Researcher: The starting design is an 89-residue minibinder against immunity protein 21 of a polymorphic toxin system from Actinomycetes.

The target sequence is MIDADHGQFYLQDFPAYDDWMATHAMDPNLPPAGWTHEAVHIHRIGVEAHSISVGTARDDLVESLINVHASAPVLEPSAEHVVEADLDVPNGELTVYSPGVDPAEGPTLTVPAVLLRARVSYVPSEPPDIVTNGGPGDHFLYRIDLWPTGQAREVAILRQGPDPWAG

The starting binder is MPEYKRTATEAQKFLAPKAVEIGLRIFRNGDLIIDAIFEKPDGFYMLRIHFYPDDTVTLQVIYLPEDELLVNRDMSLKEFKKLLKKAMQ

Here is the predicted structure of the unmutated complex.
Amino acid sequence: MIDADHGQFYLQDFPAYDDWMATHAMDPNLPPAGWTHEAVHIHRIGVEAHSISVGTARDDLVESLINVHASAPVLEPSAEHVVEADLDVPNGELTVYSPGVDPAEGPTLTVPAVLLRARVSYVPSEPPDIVTNGGPGDHFLYRIDLWPTGQAREVAILRQGPDPWAG
Amino acid sequence: MPEYKRTATEAQKFLAPKAVEIGLRIFRNGDLIIDAIFEKPDGFYMLRIHFYPDDTVTLQVIYLPEDELLVNRDMSLKEFKKLLKKAMQ
């Protein structure tokens, strides 16, 4: 169960992220969880060294599908928004959690302990019968595909969906 | 952490290095599904493990890409934990 509090949830190598934050929390110029203006409005993900924050633009329970592949899968044709970023996972474990949740309570996945490419796909879904909170974002299945990459790459938009905050 | 979530994490950890592809689906209602794909000489097989918050488990084996259901077993979480422990030995 993922409760996207503050319109986001996390995919993190939490011990590595925690150590990184201990060094970088003293820099007042860094945006929280990588949420630059471009991240909020264009990428819709916040990227830090060991963390990807997925922007849902609504405070709601979300459904996620997280796949680990040997190589890049075929692009999901029904996805409205598709963005890729690097995710460095030195401990080989990723925790899925949200703001206000203890990361020790989140589910973890074992992954290769290498630099991964992550593709986040916003797949349109029907609204749930009960909506707990709201926001400008639509309802999606949040599909995350992970595979080892041999080289670092920048954030890439493969499919640009509408900005839920534009209006 | 609820016991079914801990068991799902342990199962995923055991299966991940053996599978050519492995997924975890996290549902709004708390259900978890692990899909692990294995390559065999005659094709691909998917092991699907559906963990329910009421401590029941459905175990399926599906032949791909035909989506042919070869095994469909319902069991308790306790029964599944015994199978997992035996498989890990």

How does it sit?

Modeller: Every structure and outcome here is computed, not measured. The binder's first strand pairs with a target strand: binder Ile22, Leu24 and Ile26 make backbone hydrogen bonds with target Val68, Ile66 and Ser64, respectively. The following binder loop meets the target around Leu61, while the first helix rests against target Leu109 and Thr110. Each round is compared with the baseline, the best design so far.

Researcher: Binder Lys13, in the first helix, lies against target Thr110. Is it true that K13R would leave binding unaffected?

Modeller: Yes, predicted binding is essentially unaffected, and the baseline stays. Arginine trades the Thr110 contact for a salt bridge with target Glu93, so either long, positive side chain seems acceptable.

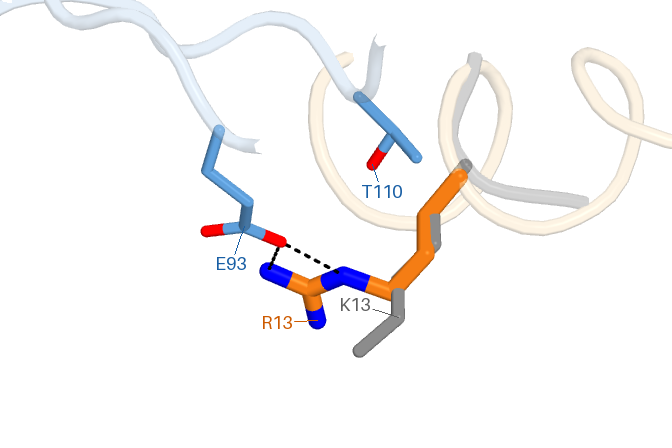
K13R near target Glu93 and Thr110, with the old side chain gray, the new one orange and target residues blue. Dashes in these pictures mark polar contacts in a single prediction; the text goes by what most predictions agree on, which may be fewer bonds.

Researcher: Could K13I, replacing that same lysine beside target Thr110, give a tighter hold?

Modeller: No, the predicted hold is far looser, so Lys13 stays. No reliable binding arrangement emerges. A short, branched hydrocarbon may be a poor substitute where flexible, charged side chains fit.

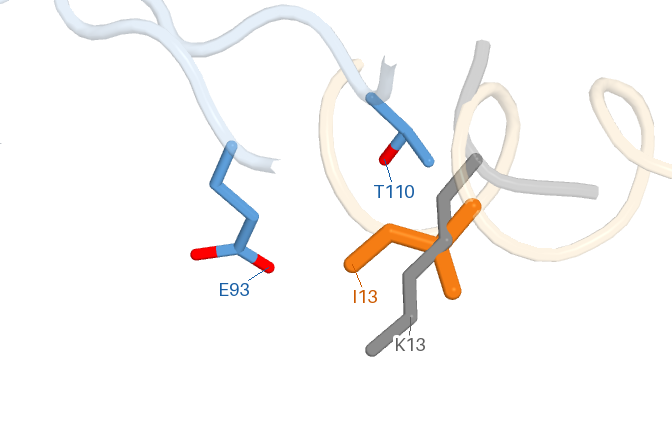
K13I with target Glu93 and Thr110.

Researcher: The side chain of binder Ile26 nestles against target Met1, Ile2 and Val96. What happens to binding with I26L?

Modeller: Predicted binding decreases, and the edit is dropped. Leucine keeps the backbone bond to target Ser64 and touches Ile2 and Val96, but exchanges Met1 for Pro107. Both side chains are hydrophobic and equal in size, which suggests that shape matters in this patch.

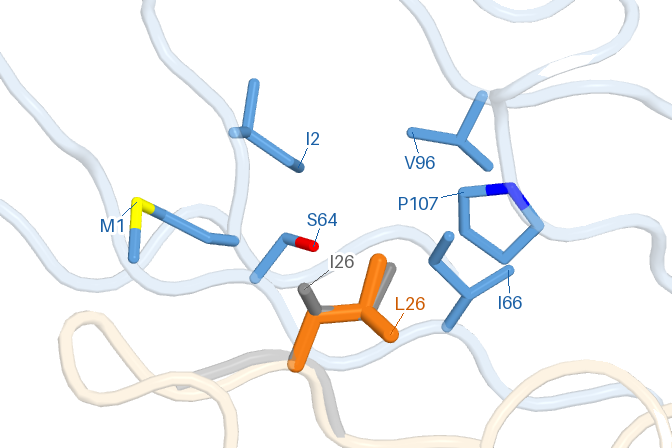
I26L with target Met1, Ile2, Ser64, Ile66, Val96 and Pro107.

Researcher: Binder Arg28, in the loop, touches target Leu61, Val62, Glu63 and Pro128, with a hydrogen bond to the Leu61 backbone and a salt bridge to Glu63. Does R28M make a better binder?

Modeller: No, a far worse one in the prediction, so Arg28 stays. Methionine touches the same residues but makes neither polar interaction. That loss, with nothing to compensate, may explain the drop.

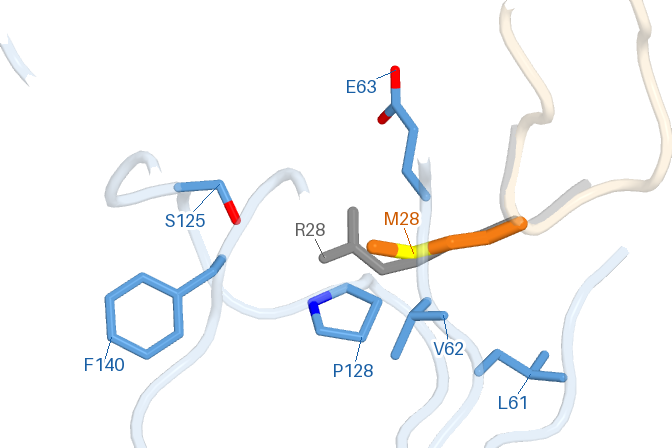
R28M with target Leu61, Val62, Glu63 and Pro128.

Researcher: Binder Arg25, on the first strand, forms a salt bridge with target Glu63 and leans on Leu65. Would R25K leave binding unaffected?

Modeller: No, binding is predicted to drop sharply, and Arg25 is kept. The variant cannot be placed on the target with confidence. Lysine preserves the charge, so arginine's reach and broad hydrogen-bonding tip probably matter too.

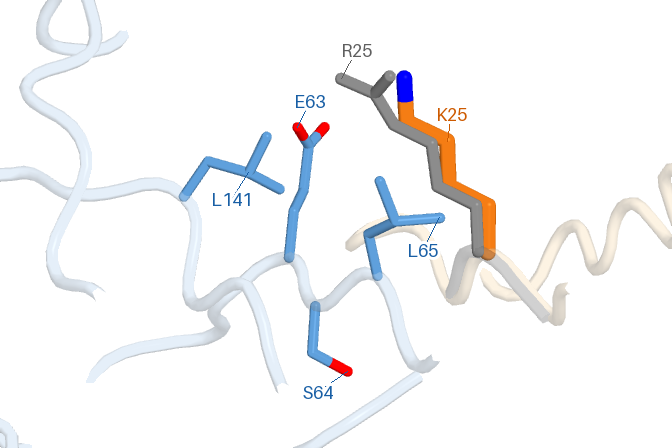
R25K with target Glu63, Ser64, Leu65 and Leu141.

Researcher: Binder Arg73, on the fifth strand, has no consistent contact with the target. Could R73G tighten the hold?

Modeller: No, the modelled hold stays similar, and the baseline is unchanged. Glycine makes no lasting contact either. Elsewhere, binder Glu21 loses its hydrogen bond to target His69, apparently at little cost.

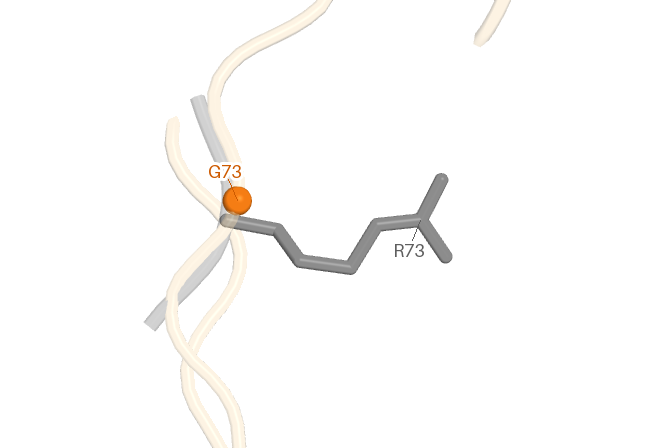
R73G, with no target residue close enough to draw.

Researcher: Binder Gln12, in the first helix, rests on target Leu109 and Thr110 and hydrogen-bonds to the Thr110 backbone. What happens with Q12E?

Modeller: Predicted binding decreases greatly, so the edit is set aside. Glutamate keeps those contacts and adds a hydrogen bond to Thr110. Binder Lys13 gains a salt bridge with target Glu93, while binder Leu24 loses touch with target Leu109. The contacts don't readily explain so large a drop, though partly burying a charge beside Leu109 could be costly.

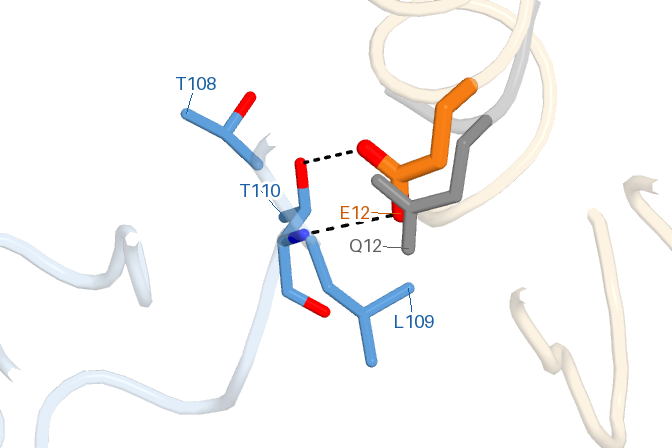
Q12E with target Thr108, Leu109 and Thr110.

Researcher: Binder Gly23, on the first strand, only grazes target Ile66 and Asn67. Does G23Y improve the binder?

Modeller: No, it is predicted to be far worse, so glycine stays. There is no dependable complex to inspect, but a bulky ring in the middle of the paired strand may obstruct the pairing or disturb the binder's fold.

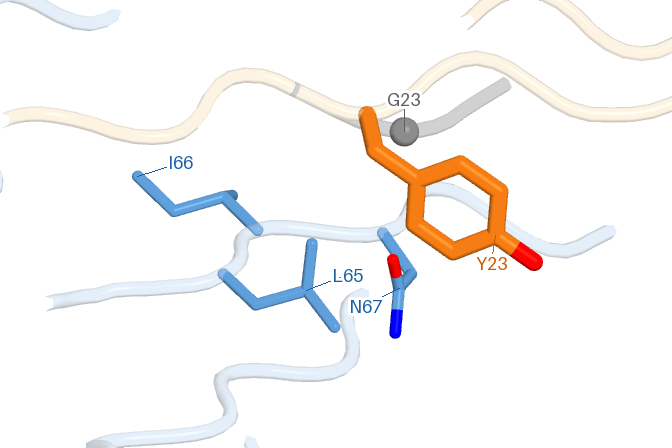
G23Y with target Leu65, Ile66 and Asn67.

Researcher: Back at binder Gln12, against target Leu109 and Thr110, is it true that Q12H would leave binding unaffected?

Modeller: No, predicted binding rises, and Q12H enters the baseline. Histidine retains the packing and the bond to the Thr110 backbone. Binder Thr9 gains a hydrogen bond to the backbone of target Thr108, while binder Glu21 loses its bond to target His69. A compact, polar ring may seat the helix better.

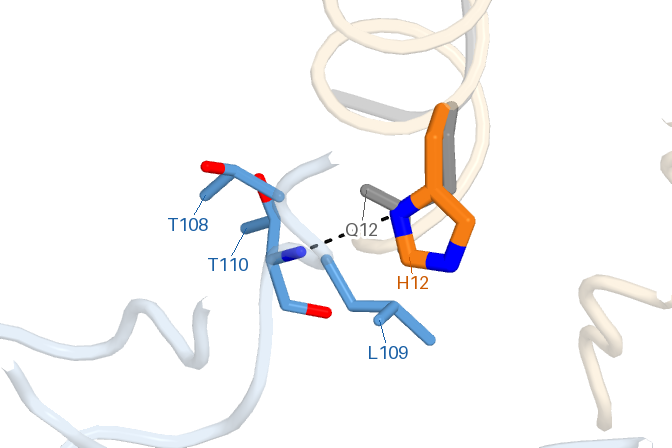
Q12H with target Thr108, Leu109 and Thr110.

Researcher: In this baseline, binder Arg28 still bonds to the target's Leu61 backbone and touches Leu61, Val62, Glu63 and Pro128, but lacks the salt bridge. Could R28Y give a tighter hold?

Modeller: No, the computed hold is looser, and arginine remains. Tyrosine touches only Leu61 and Pro128 and loses the hydrogen bond. Its broad ring probably follows this surface less closely.

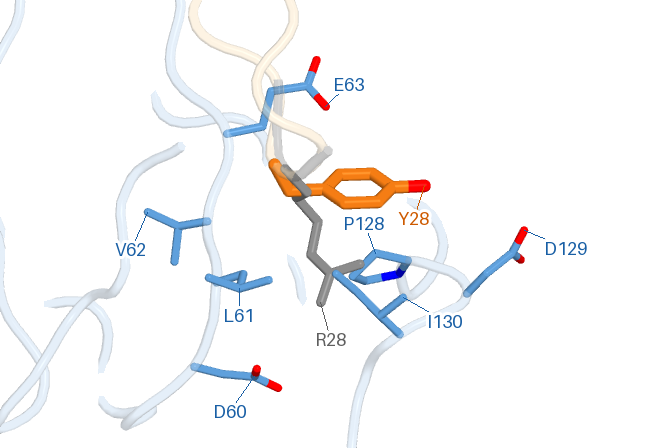
R28Y with target Leu61, Val62, Glu63 and Pro128.

Researcher: What happens if R28P replaces that arginine, with its bond to target Leu61 and its surrounding packing?

Modeller: Predicted binding stays put, as does the baseline. Proline loses the hydrogen bond but keeps all the packing and also reaches target Ile130. That contact, or a stiffer loop, may provide compensation that methionine lacks, although the two have different baselines.

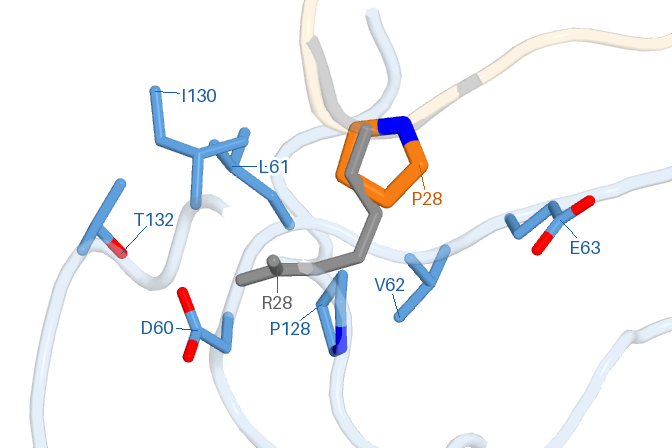
R28P with target Leu61, Val62, Glu63, Pro128 and Ile130.

Researcher: Binder Arg25 now touches target Leu141 as well as Leu65, and still pairs with Glu63. Does R25M make a better binder?

Modeller: No, a far worse one by prediction, so the edit is discarded. Methionine retains only the Leu65 contact. Binder Met1 also loses a backbone hydrogen bond to target Glu105, and binder Phe27 leaves target Glu63. Together with the lysine result, this suggests a need for both arginine's charge and its shape.

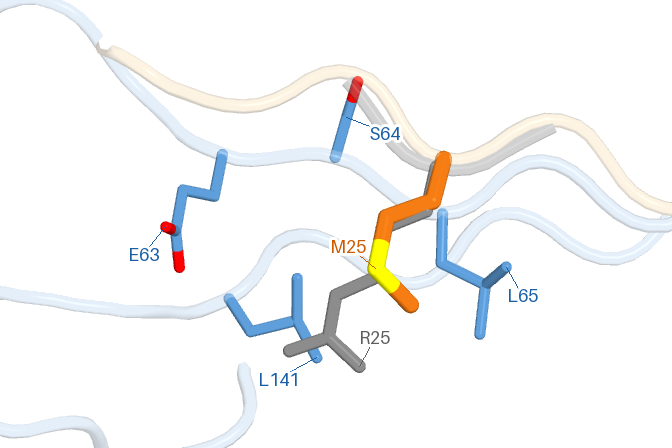
R25M with target Glu63, Ser64, Leu65 and Leu141.

Researcher: Binder Phe27, on the first strand, lies against target Glu63. Would F27K leave binding unaffected?

Modeller: No, binding is expected to rise, and F27K joins Q12H in the baseline. Lysine also lies against Glu63, and binder Arg25 now adds packing there. A flexible, positive side chain plausibly suits this acidic neighbour better than an aromatic ring, though the lysine shows no salt bridge.

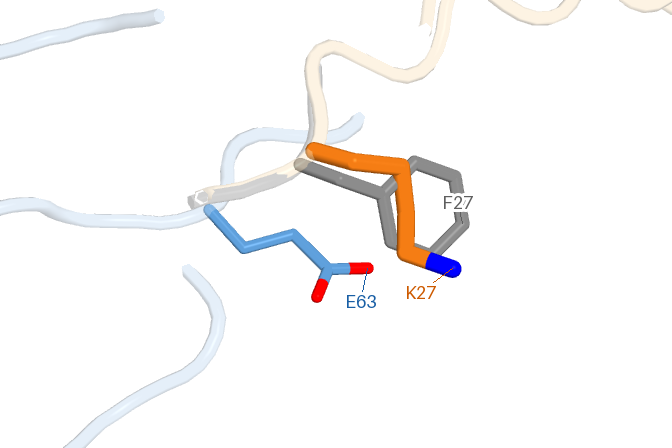
F27K with target Glu63.

Researcher: Binder Glu66 sits in a loop without any persistent target contact. Could E66T tighten the hold?

Modeller: Yes, the predicted hold is tighter, and E66T is carried forward too. Threonine has no persistent target contact either, so the contacts leave this gain unexplained.

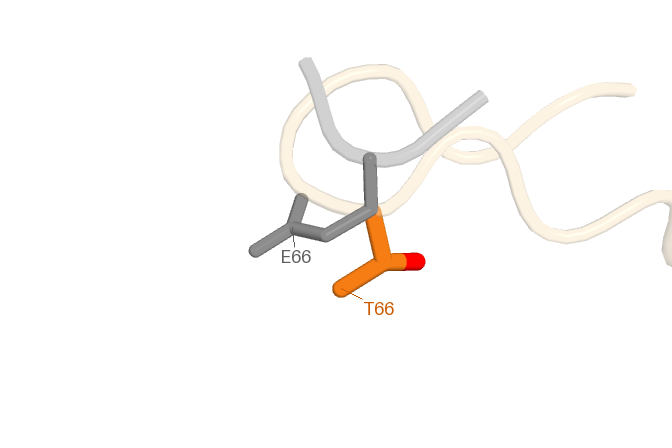
E66T, with no target residue close enough to draw.

Researcher: Binder His12 touches target Leu109 and Thr110 and bonds to the latter's backbone. What happens with H12F?

Modeller: Computed binding decreases, so histidine stays. Phenylalanine keeps the packing, but its ring cannot make the hydrogen bond. New contacts from binder Lys13 to target Thr110 and from binder Leu24 to target Pro107 apparently do not make up for that.

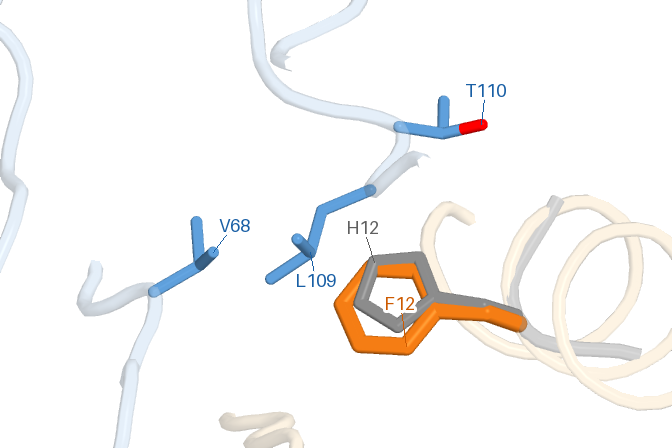
H12F with target Val68, Leu109 and Thr110.

Researcher: Binder Ile26 now sits among target Met1, Ile2, Val96 and Pro107. Does I26H improve the binder?

Modeller: No, the prediction is far worse, and Ile26 is retained. The variant has no trustworthy placement on the target. A flat, polar ring probably matches neither the shape nor the chemistry of this hydrophobic patch.

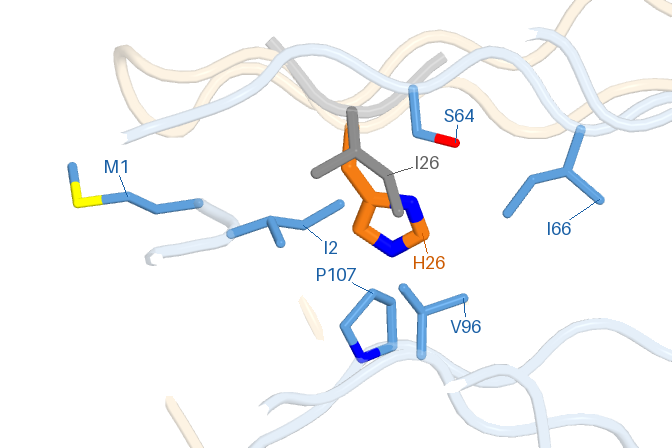
I26H laid onto the baseline's pose, with target Met1, Ile2, Ser64, Ile66, Val96 and Pro107.

Researcher: Binder Thr9, in the first helix, touches target Thr108 and hydrogen-bonds to its backbone. Is it true that T9N would leave binding unaffected?

Modeller: Yes, predicted binding is about the same, so Thr9 stays. Asparagine keeps those interactions, adds a hydrogen bond to Thr108 and touches target Pro107. Either small polar residue seems to serve, perhaps because an added bond at the interface merely replaces one to water.

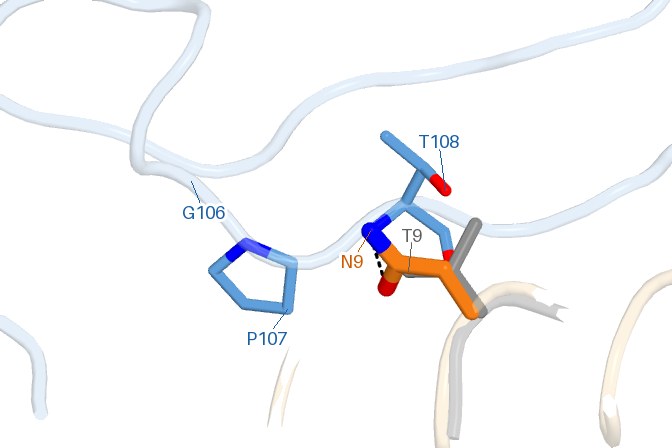
T9N with target Gly106, Pro107 and Thr108.

Researcher: Could I26Q, replacing the binder isoleucine against target Met1, Ile2, Val96 and Pro107, give a tighter hold?

Modeller: No, the modelled hold is looser, and the baseline stands. Glutamine keeps the backbone pairing with target Ser64, touches Ile2 and Pro107, and bonds to the target's Met1 backbone, but no longer packs against Met1 or Val96. Binder Leu24 gains contact with target Pro107, while binder Lys5 loses its bond to the target's Glu105 backbone and binder Lys27 leaves target Glu63. The new polar bond probably cannot repay the lost hydrophobic fit.

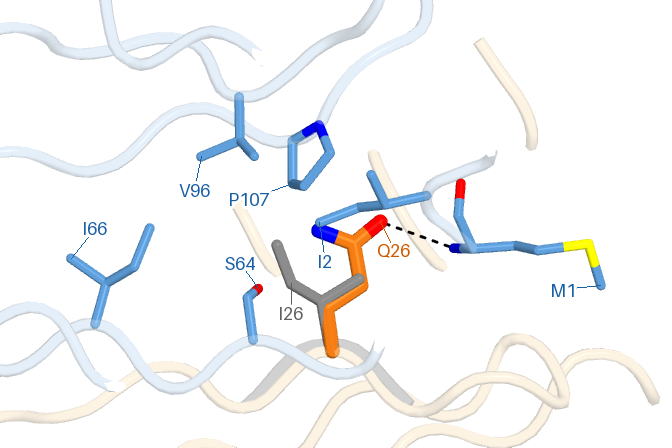
I26Q with target Met1, Ile2, Ser64, Ile66, Val96 and Pro107.

Researcher: Which design ranks best overall?

Modeller: The one carrying Q12H, F27K and E66T. It is predicted to bind far better than the start, and its interface is modelled with confidence.

Its sequence is MPEYKRTATEAHKFLAPKAVEIGLRIKRNGDLIIDAIFEKPDGFYMLRIHFYPDDTVTLQVIYLPTDELLVNRDMSLKEFKKLLKKAMQ

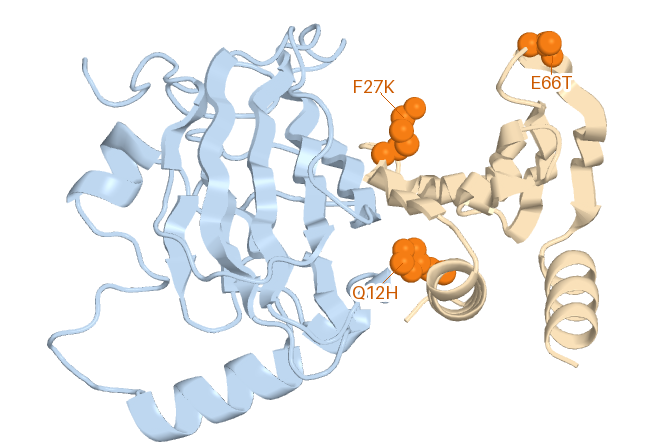
The final complex, with the target pale blue, the binder pale orange and the side chains changed by Q12H, F27K and E66T as orange spheres.

Researcher: What does this target want from a binder?

Modeller: The predictions favor a binder strand paired along target Ser64 to Val68. On that strand, they favor arginine at 25 for target Glu63 and Leu65, isoleucine at 26 for the hydrophobic patch around target Ile2 and Val96, and lysine over phenylalanine at 27.

On the binder's helix, they favor histidine at 12, which combines packing with a hydrogen bond to the target's Thr110 backbone. Position 9 accepts threonine or asparagine, and 13 accepts lysine or arginine. Loop position 28 tolerates proline or arginine, and the arginine forms a salt bridge with target Asp60 in the final design. Threonine is preferred to glutamate at binder position 66, for unclear reasons.

The predictions argue against glutamate or phenylalanine at binder position 12, isoleucine at 13, a bulky tyrosine at 23, lysine or methionine at 25, leucine or polar side chains at 26, and methionine or tyrosine at 28.